Engineer: The target is an NYN domain-containing protein from Chloroflexota.

Target sequence: MSNNYKHDYEIRDDERVAIFIDGSNLYHSLEENCRRHDVDFGAFSAKLAAGRPHLRTYYYNVLRDPDRNHQAYQDQQKFLTALHSTPYLEVRLGASKLRGDVPVEKGVDIMIATDFLKMAWNDLYDTGILVSGDADFSYAVQAVKDLGKHVVVAAFPANLSKELGQVADSKVNFTPEYFTDIWSRRRGPDRSGSYNNNDQGRRFGRPSPSRPRQPEDTVLDRNRRFDERDDNFS

Starting minibinder: MRDDDDDDDYYEVYTMDEYKDELKKELRRLLREIKDAIKHNPRNPHFAKALIEIVEKLLEEIDEYLDEDEDDDDDDDRR

Structure prediction before any mutation:
Amino acid sequence: MSNNYKHDYEIRDDERVAIFIDGSNLYHSLEENCRRHDVDFGAFSAKLAAGRPHLRTYYYNVLRDPDRNHQAYQDQQKFLTALHSTPYLEVRLGASKLRGDVPVEKGVDIMIATDFLKMAWNDLYDTGILVSGDADFSYAVQAVKDLGKHVVVAAFPANLSKELGQVADSKVNFTPEYFTDIWSRRRGPDRSGSYNNNDQGRRFGRPSPSRPRQPEDTVLDRNRRFDERDDNFS
Amino acid sequence: MRDDDDDDDYYEVYTMDEYKDELKKELRRLLREIKDAIKHNPRNPHFAKALIEIVEKLLEEIDEYLDEDEDDDDDDDRR
């Protein structure tokens, strides 16, 4: 009999796994604990899924405001483009409150909680892995558990709120060693440094419907749609 | 062949109002689904009530939280 279920929880091979990444929380946690943030998110997702069927990873952050800091915006776009090429990963961007007097991730937490609840309610996953330590998710975690889903929270212990850790079914306690085989650059930290999910955006973003995963999302030219019926079906 | 001009918009910027509307729409749909489930097959009515309260709280926070990004804060100066 062990009190270690929250840490040594057994993984069932047939559980469908969905992963929800609070991008800014993870970025700051990685900088604080590892002094780098260049995670290969495909490898990260695979490691978190631990051999279970991986439904999808959702990455949430704020879109940088090009008018406030155009270089940070461009750096973020390069990061997001690379992230978008990761199989089974979707990016969902929100806006932050203005700097200085409010937390930067307003709106993002609501997006995560909404998706977490919605997808549990629609039975799209069996295990939800929340990559964040923020206590503001405790309500959503409890609700998803009560829908019969397993909830795992993944965070560095230093960045995990006690409330969130208590409500989750189990935890993945990150350490710097957890990431040694999943950095995207083996030789050292990413020298561009600040482009990776730095906060301070003022606008929400959404995935473009035409690029990420649907070749038929090009709606600009009706001739290129398969409604080009000139001779289809003759 | 302009197959890529819209591809540069794959992370389009929502306006705050558009984002608020999308979140509210999703939460209201979820709320209706939960209420319907309670009526037709309540597995745990106490839990379903708690879930409704969470969704309603999120709807309320959208109005107050996200409006601060666009609204003023001149009420801060009220004493």

Analyst: All structures and outcomes here are computed predictions, and none is confirmed by experiment.

Engineer: The first round is Tyr10Met, in the loop before the binder's strand. What happens?

Analyst: The variant is expected to bind about as well as the starting design. Tyrosine only grazes target Gln77, while methionine makes a backbone hydrogen bond to it. The binder shifts and its Asp9 gains a hydrogen bond to target Tyr73, with no net benefit. The starting design remains the template, the design each change is made on.

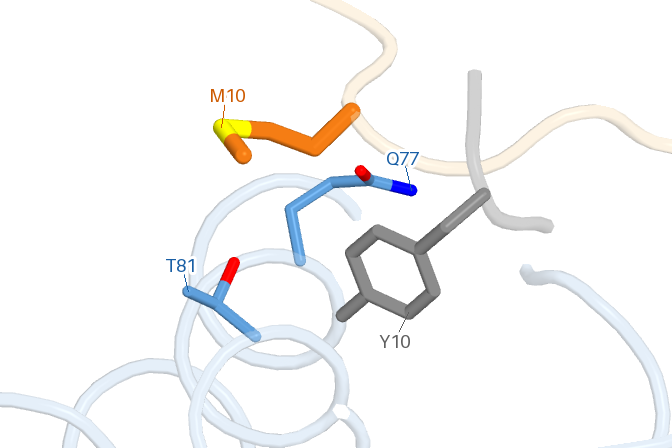
Tyr10Met near target Gln77 and Thr81, with the old binder laid onto the new pose, the old side chain gray, the new one orange and target residues blue. In every panel, a dashed line is a polar contact in that particular model; a bond that most other predictions lack is treated as absent in the text.

Engineer: What about Ala37Val, in the first helix?

Analyst: That is expected to be a weaker binder, so alanine stays. Alanine rests against target Trp121, and with valine the complex has no reliable predicted arrangement. A branched side chain may be too bulky beside that ring.

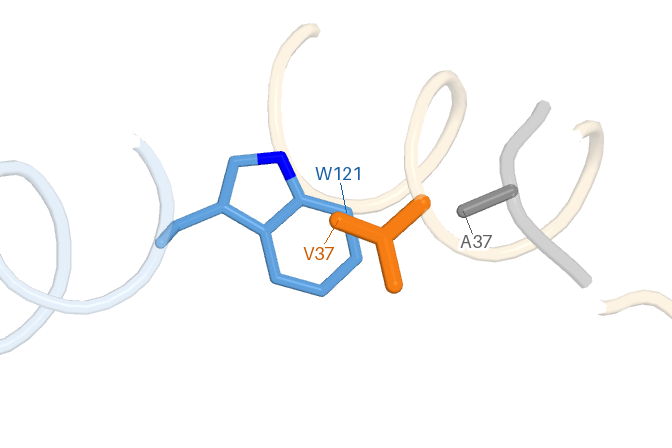
Ala37Val beside target Trp121, with the variant laid onto the earlier pose.

Engineer: And Glu68Arg, in the loop after the second helix?

Analyst: A weaker binder is expected, and the change is dropped. Glutamate has no consistent target contact, yet arginine leaves the binder's placement uncertain. The charge reversal may matter, but the contacts don't explain the result.

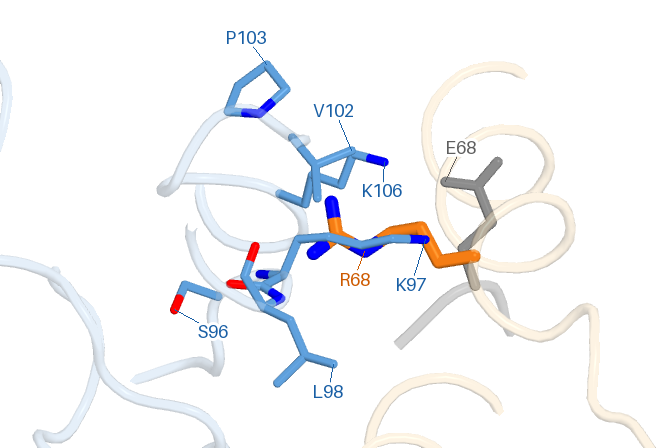
Glu68Arg laid onto the earlier pose, near target Lys97, Pro103 and Lys106.

Engineer: How does Asp7Arg do, in the N-terminal loop?

Analyst: Predicted binding is essentially unchanged. The pose moves, but neither side chain holds on to the target, and the template keeps aspartate.

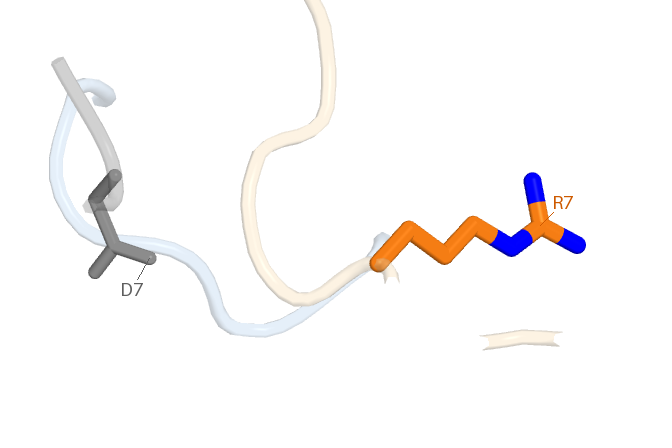
Asp7Arg, with the old binder laid onto the new pose and no target residue close enough to draw.

Engineer: What does Ile62Leu do in the second helix?

Analyst: It is expected to make a weaker binder, so isoleucine stays. Ile62 sits against target Ile110, whereas the leucine variant cannot be placed with confidence. The two side chains share size and hydrophobicity, which suggests that the position of the branch matters here.

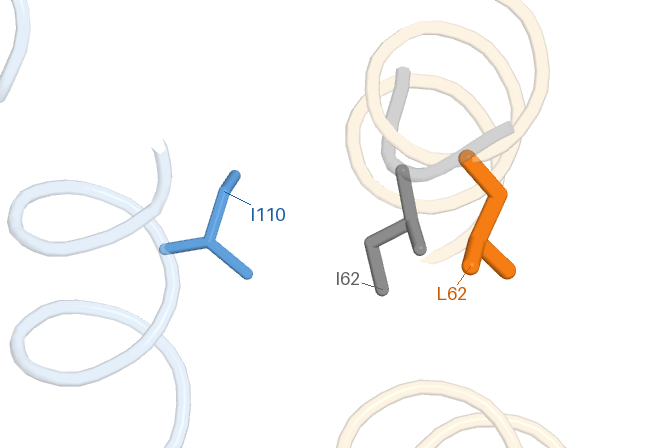
Ile62Leu beside target Ile110.

Engineer: Next is Tyr19Met, in the first helix.

Analyst: This is expected to be a far stronger binder, and it becomes the template. Tyrosine hydrogen bonds to the backbone of target Gly107 and leans on Met111. Methionine gives up that bond and nestles against target Gly94, Gly107 and Met111.

The binder also repositions. Its Tyr10 meets target His84, its Tyr11 hydrogen bonds to target Gln77, and its Glu12 pairs backbone to backbone with target Val91. A slim, flexible side chain plausibly fits over the glycines better than a rigid ring, letting the binder's strand settle alongside the target's.

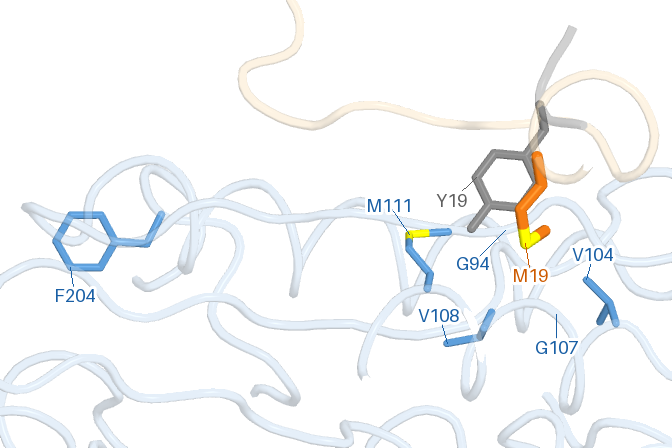
Tyr19Met among target Gly94, Val104, Gly107 and Met111.

Engineer: And Tyr65Leu, late in the second helix?

Analyst: It is expected to be neither stronger nor weaker, so tyrosine stays. The ring lies against target Lys106. In a shifted pose, leucine touches that residue plus Pro103 and Ile110, so reaching more neighbors is not automatically a gain.

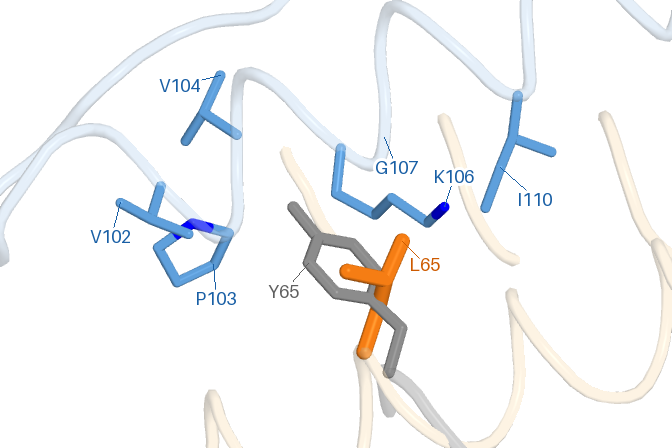
Tyr65Leu near target Pro103, Lys106 and Ile110.

Engineer: What comes of Ala50Arg, earlier in that helix?

Analyst: A stronger binder is expected, and the change is carried forward. Alanine makes no lasting contact, while arginine lies along target Gln142 and forms a salt bridge with Asp146. Its length and positive charge appear to suit an acidic partner beyond alanine's reach.

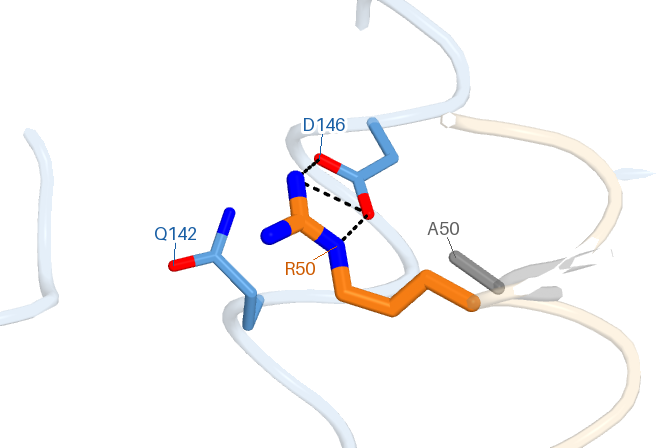
Ala50Arg with target Gln142 and Asp146.

Engineer: How about Arg28Glu, in the first helix?

Analyst: Expected binding stays level, and the template stands. Neither residue engages the target. Binder Glu61 picks up a contact with target Ile110, to no evident advantage.

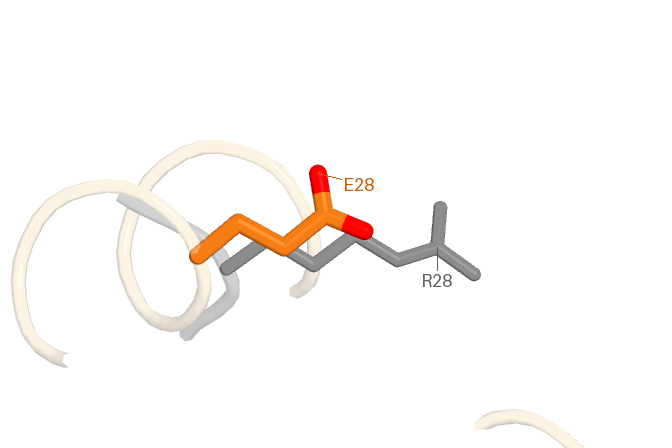
Arg28Glu, with no target residue close enough to draw.

Engineer: This round pairs Asp8Asn, in the N-terminal loop, with Tyr14Thr, in the strand.

Analyst: Together they are expected to give a weaker binder, and neither is kept. Position 8 has no stable contact either way. In the template, Tyr14 makes backbone hydrogen bonds with target Leu93 and Ala95 and presses on Met111. Threonine merely brushes target Leu63, Leu93, Gly94 and Ala95, and binder Glu12 loses its backbone bond to target Val91.

Threonine generally suits strands, but the larger ring may be what holds this pairing in place. With both changes made at once, that remains an inference.

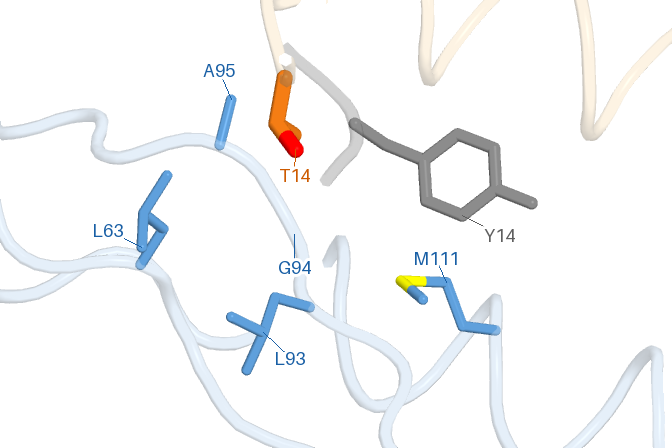
Tyr14Thr near target Leu63, Leu93, Gly94, Ala95 and Met111.

Engineer: What about Ile34Val in the first helix, together with Asp76Glu in the third?

Analyst: The pair is expected to make a stronger binder, and both enter the template. Valine touches target Trp121 as isoleucine does, and position 76 has no regular partner before or after.

The second helix rearranges its contacts. Binder Arg50 gains target Ala143, binder Ile54 trades Ala143 for target Leu117, and binder Leu58 reaches target Ile110, while binder Phe47 leaves target Asp146. A smaller residue beside the tryptophan might let the helices seat differently, but neither change is tested alone.

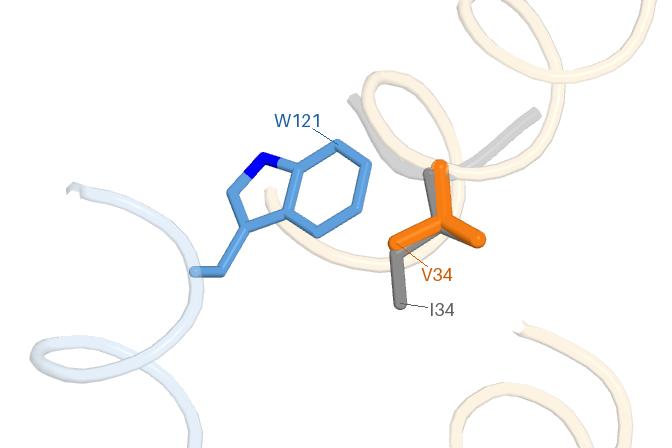
Ile34Val beside target Trp121, with the old binder laid onto the new pose.

Engineer: And Arg79Gln, at the C-terminus?

Analyst: No real difference in binding is predicted. This loop position has no persistent contact with either side chain, and arginine remains.

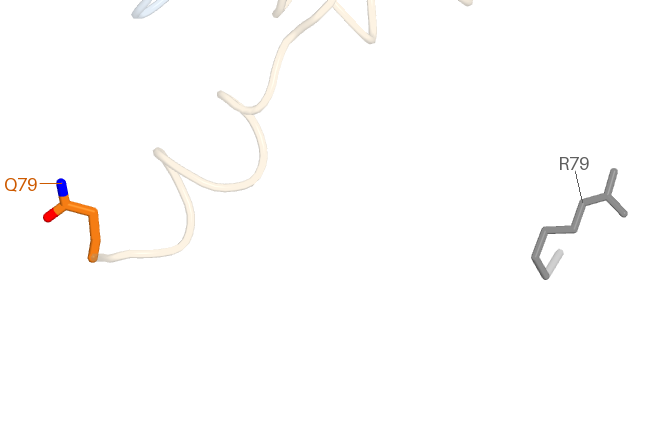
Arg79Gln, with the old binder laid onto the new pose and no target residue within drawing range.

Engineer: How do Ile54Met, in the second helix, and Asp69Phe, in the third, fare together?

Analyst: The variant is expected to match the template, so neither is adopted. Methionine keeps isoleucine's contacts with target Leu117 and Tyr139 and adds Ala140. Phenylalanine skims target Arg99, where aspartate has no steady partner. The pose shifts, and binder Leu51 loses target Ala143, so gains and losses may cancel.

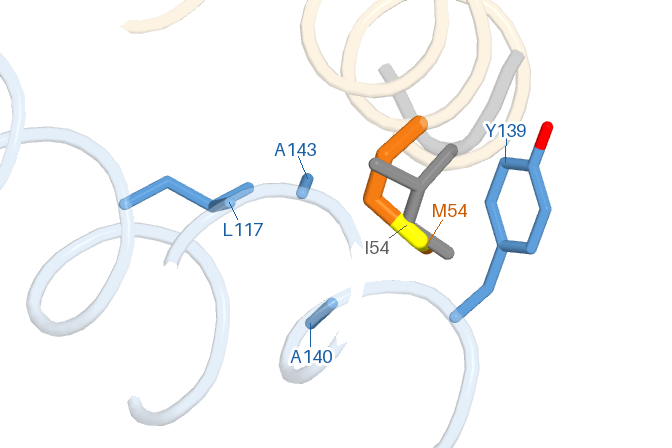
Ile54Met among target Leu117, Tyr139, Ala140 and Ala143.

Engineer: What about Val55Ile, also in the second helix?

Analyst: That variant is expected to be a weaker binder, and valine stays. Neither residue has a sustained target contact, but their neighbors are affected. Binder Arg50 and Leu51 both lose target Ala143, and binder Ile54 moves from target Leu117 back to Ala143. The extra carbon may disturb the binder's own packing and alter how this helix meets the target.

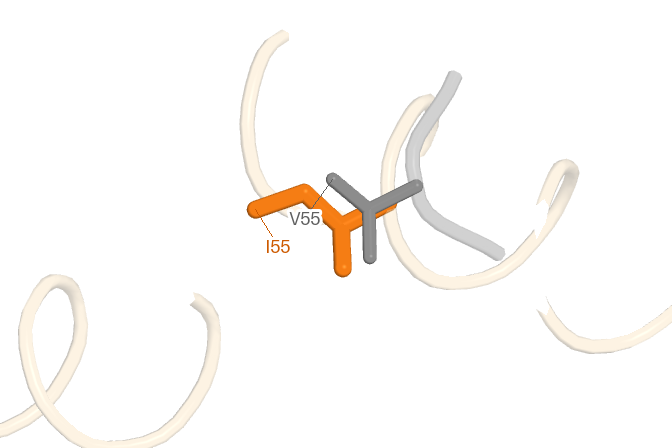
Val55Ile, with no target residue near enough to show.

Engineer: Back in the first helix, what does Ala37Gly do?

Analyst: The expectation is a weaker binder, so alanine is retained. Glycine loses the contact with target Trp121, and a new one between binder Tyr14 and target Arg92 doesn't compensate. Since valine also does worse, a methyl group seems to be the size that fits. Alanine also favors a helix more than either replacement.

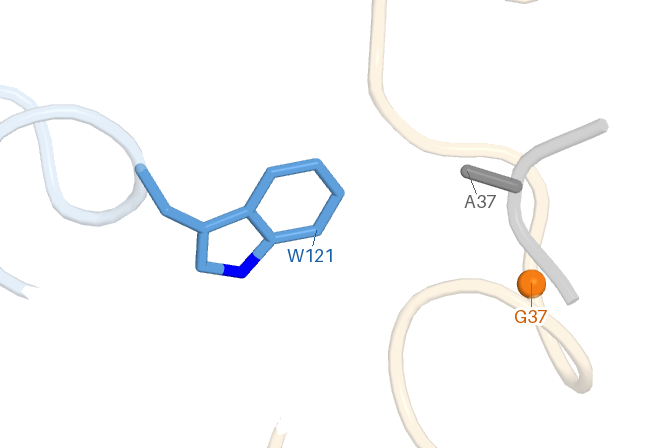
Ala37Gly beside target Trp121.

Engineer: And Ile54Met on its own?

Analyst: It is expected to be a comparable binder, and isoleucine stays. Methionine again adds target Ala140 to Leu117 and Tyr139, and binder Leu51 again loses target Ala143. That exchange therefore follows from the methionine and doesn't require Asp69Phe.

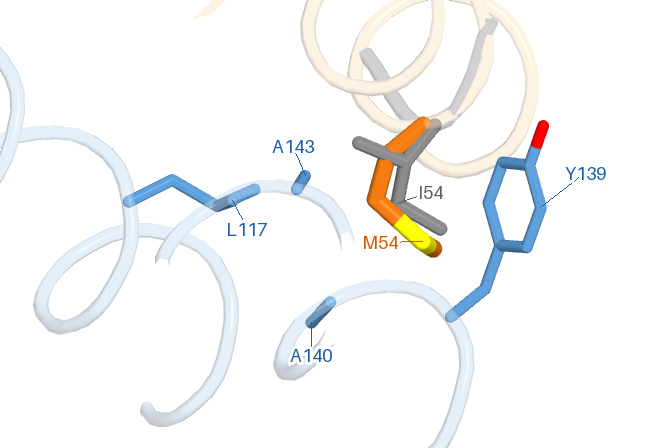
Ile54Met with target Leu117, Tyr139, Ala140 and Ala143.

Engineer: How does Arg29Gln do, in the first helix?

Analyst: Predicted binding holds steady, and the change is not kept. Neither arginine nor glutamine settles against the target, so this charge seems dispensable.

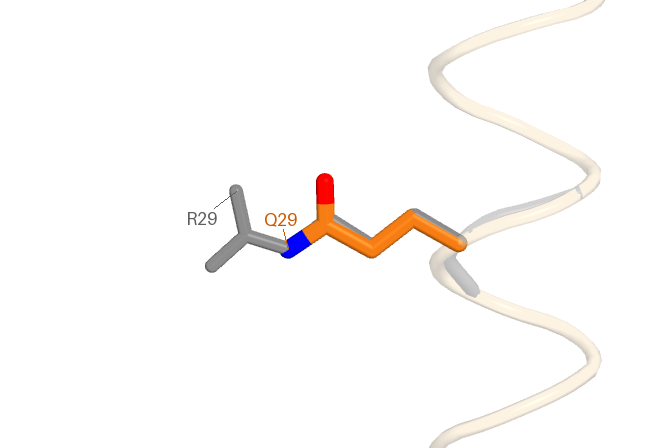
Arg29Gln, with no target residue close enough to appear.

Engineer: What about Met16Pro, near the start of that helix?

Analyst: It is expected to be a weaker binder, so methionine stays. Met16 forms a backbone hydrogen bond with target Ala95 and tucks against Ser96, Pro103 and Val104. Proline loses these and touches target Lys97 and Val102 instead. It has no backbone NH to donate, which probably explains the missing bond.

Farther away, binder Leu30 and Leu51 lose target Leu117, and Leu51 also loses target Ala143. Added packing of binder Arg50 with target Asp146 and of binder Tyr65 with target Pro103 doesn't make up for it.

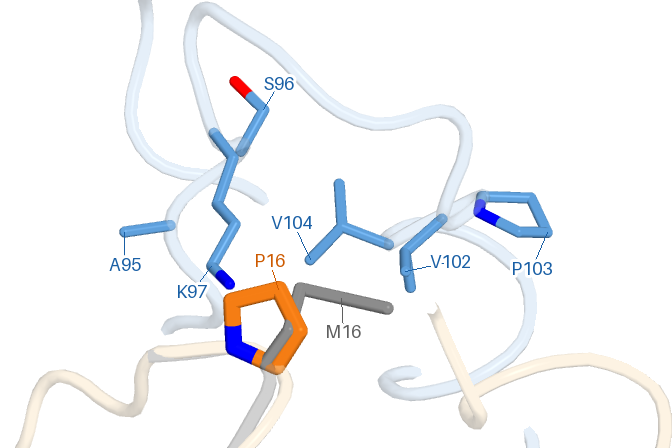
Met16Pro near target Ala95, Ser96, Lys97, Val102, Pro103 and Val104.

Engineer: Which design comes out best overall?

Analyst: The one carrying Tyr19Met, Ile34Val, Ala50Arg and Asp76Glu. It is expected to be a far stronger binder than the start, and its interface is predicted with confidence.

Final sequence: MRDDDDDDDYYEVYTMDEMKDELKKELRRLLREVKDAIKHNPRNPHFAKRLIEIVEKLLEEIDEYLDEDEDDDDDEDRR

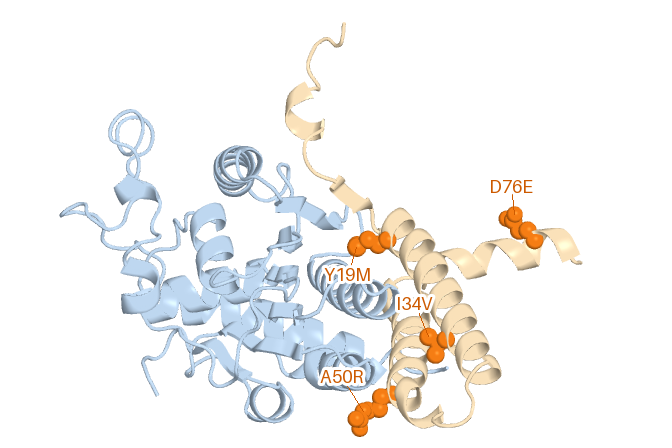
The whole final complex, with the target pale blue, the binder pale orange and the side chains that differ from the start as orange spheres.

Engineer: So what does this target want from a binder?

Analyst: The predictions favor backbone pairing with the target's strand, through binder Glu12, Tyr14 and Met16 against target Val91, Leu93 and Ala95. Beside it, they favor flexible methionine over tyrosine at binder position 19, covering target Gly94, Gly107 and Met111.

They also favor a closely fitted hydrophobic face against the target's helices. Binder Leu30, Val34, Ala37, Phe47 and Leu51 surround target Trp121, with alanine preferred at 37. Binder Leu23, Leu58 and Ile62 cover target Ile110, with isoleucine preferred to leucine at 62. Complementary charges complete the interface: binder Arg50 with target Asp146, and binder Glu12, Glu26 and Glu61 with target Arg92, Lys118 and Lys106, though only the first pair is tested by a change.

In the binder, the predictions disfavor proline at 16, valine or glycine at 37, extra bulk at 55, arginine at 68 and, less certainly, losing the ring at 14. Positions 10, 54 and 65 tolerate the hydrophobic replacements tried, and altering the charge at 7, 28, 29 or 79 makes little predicted difference.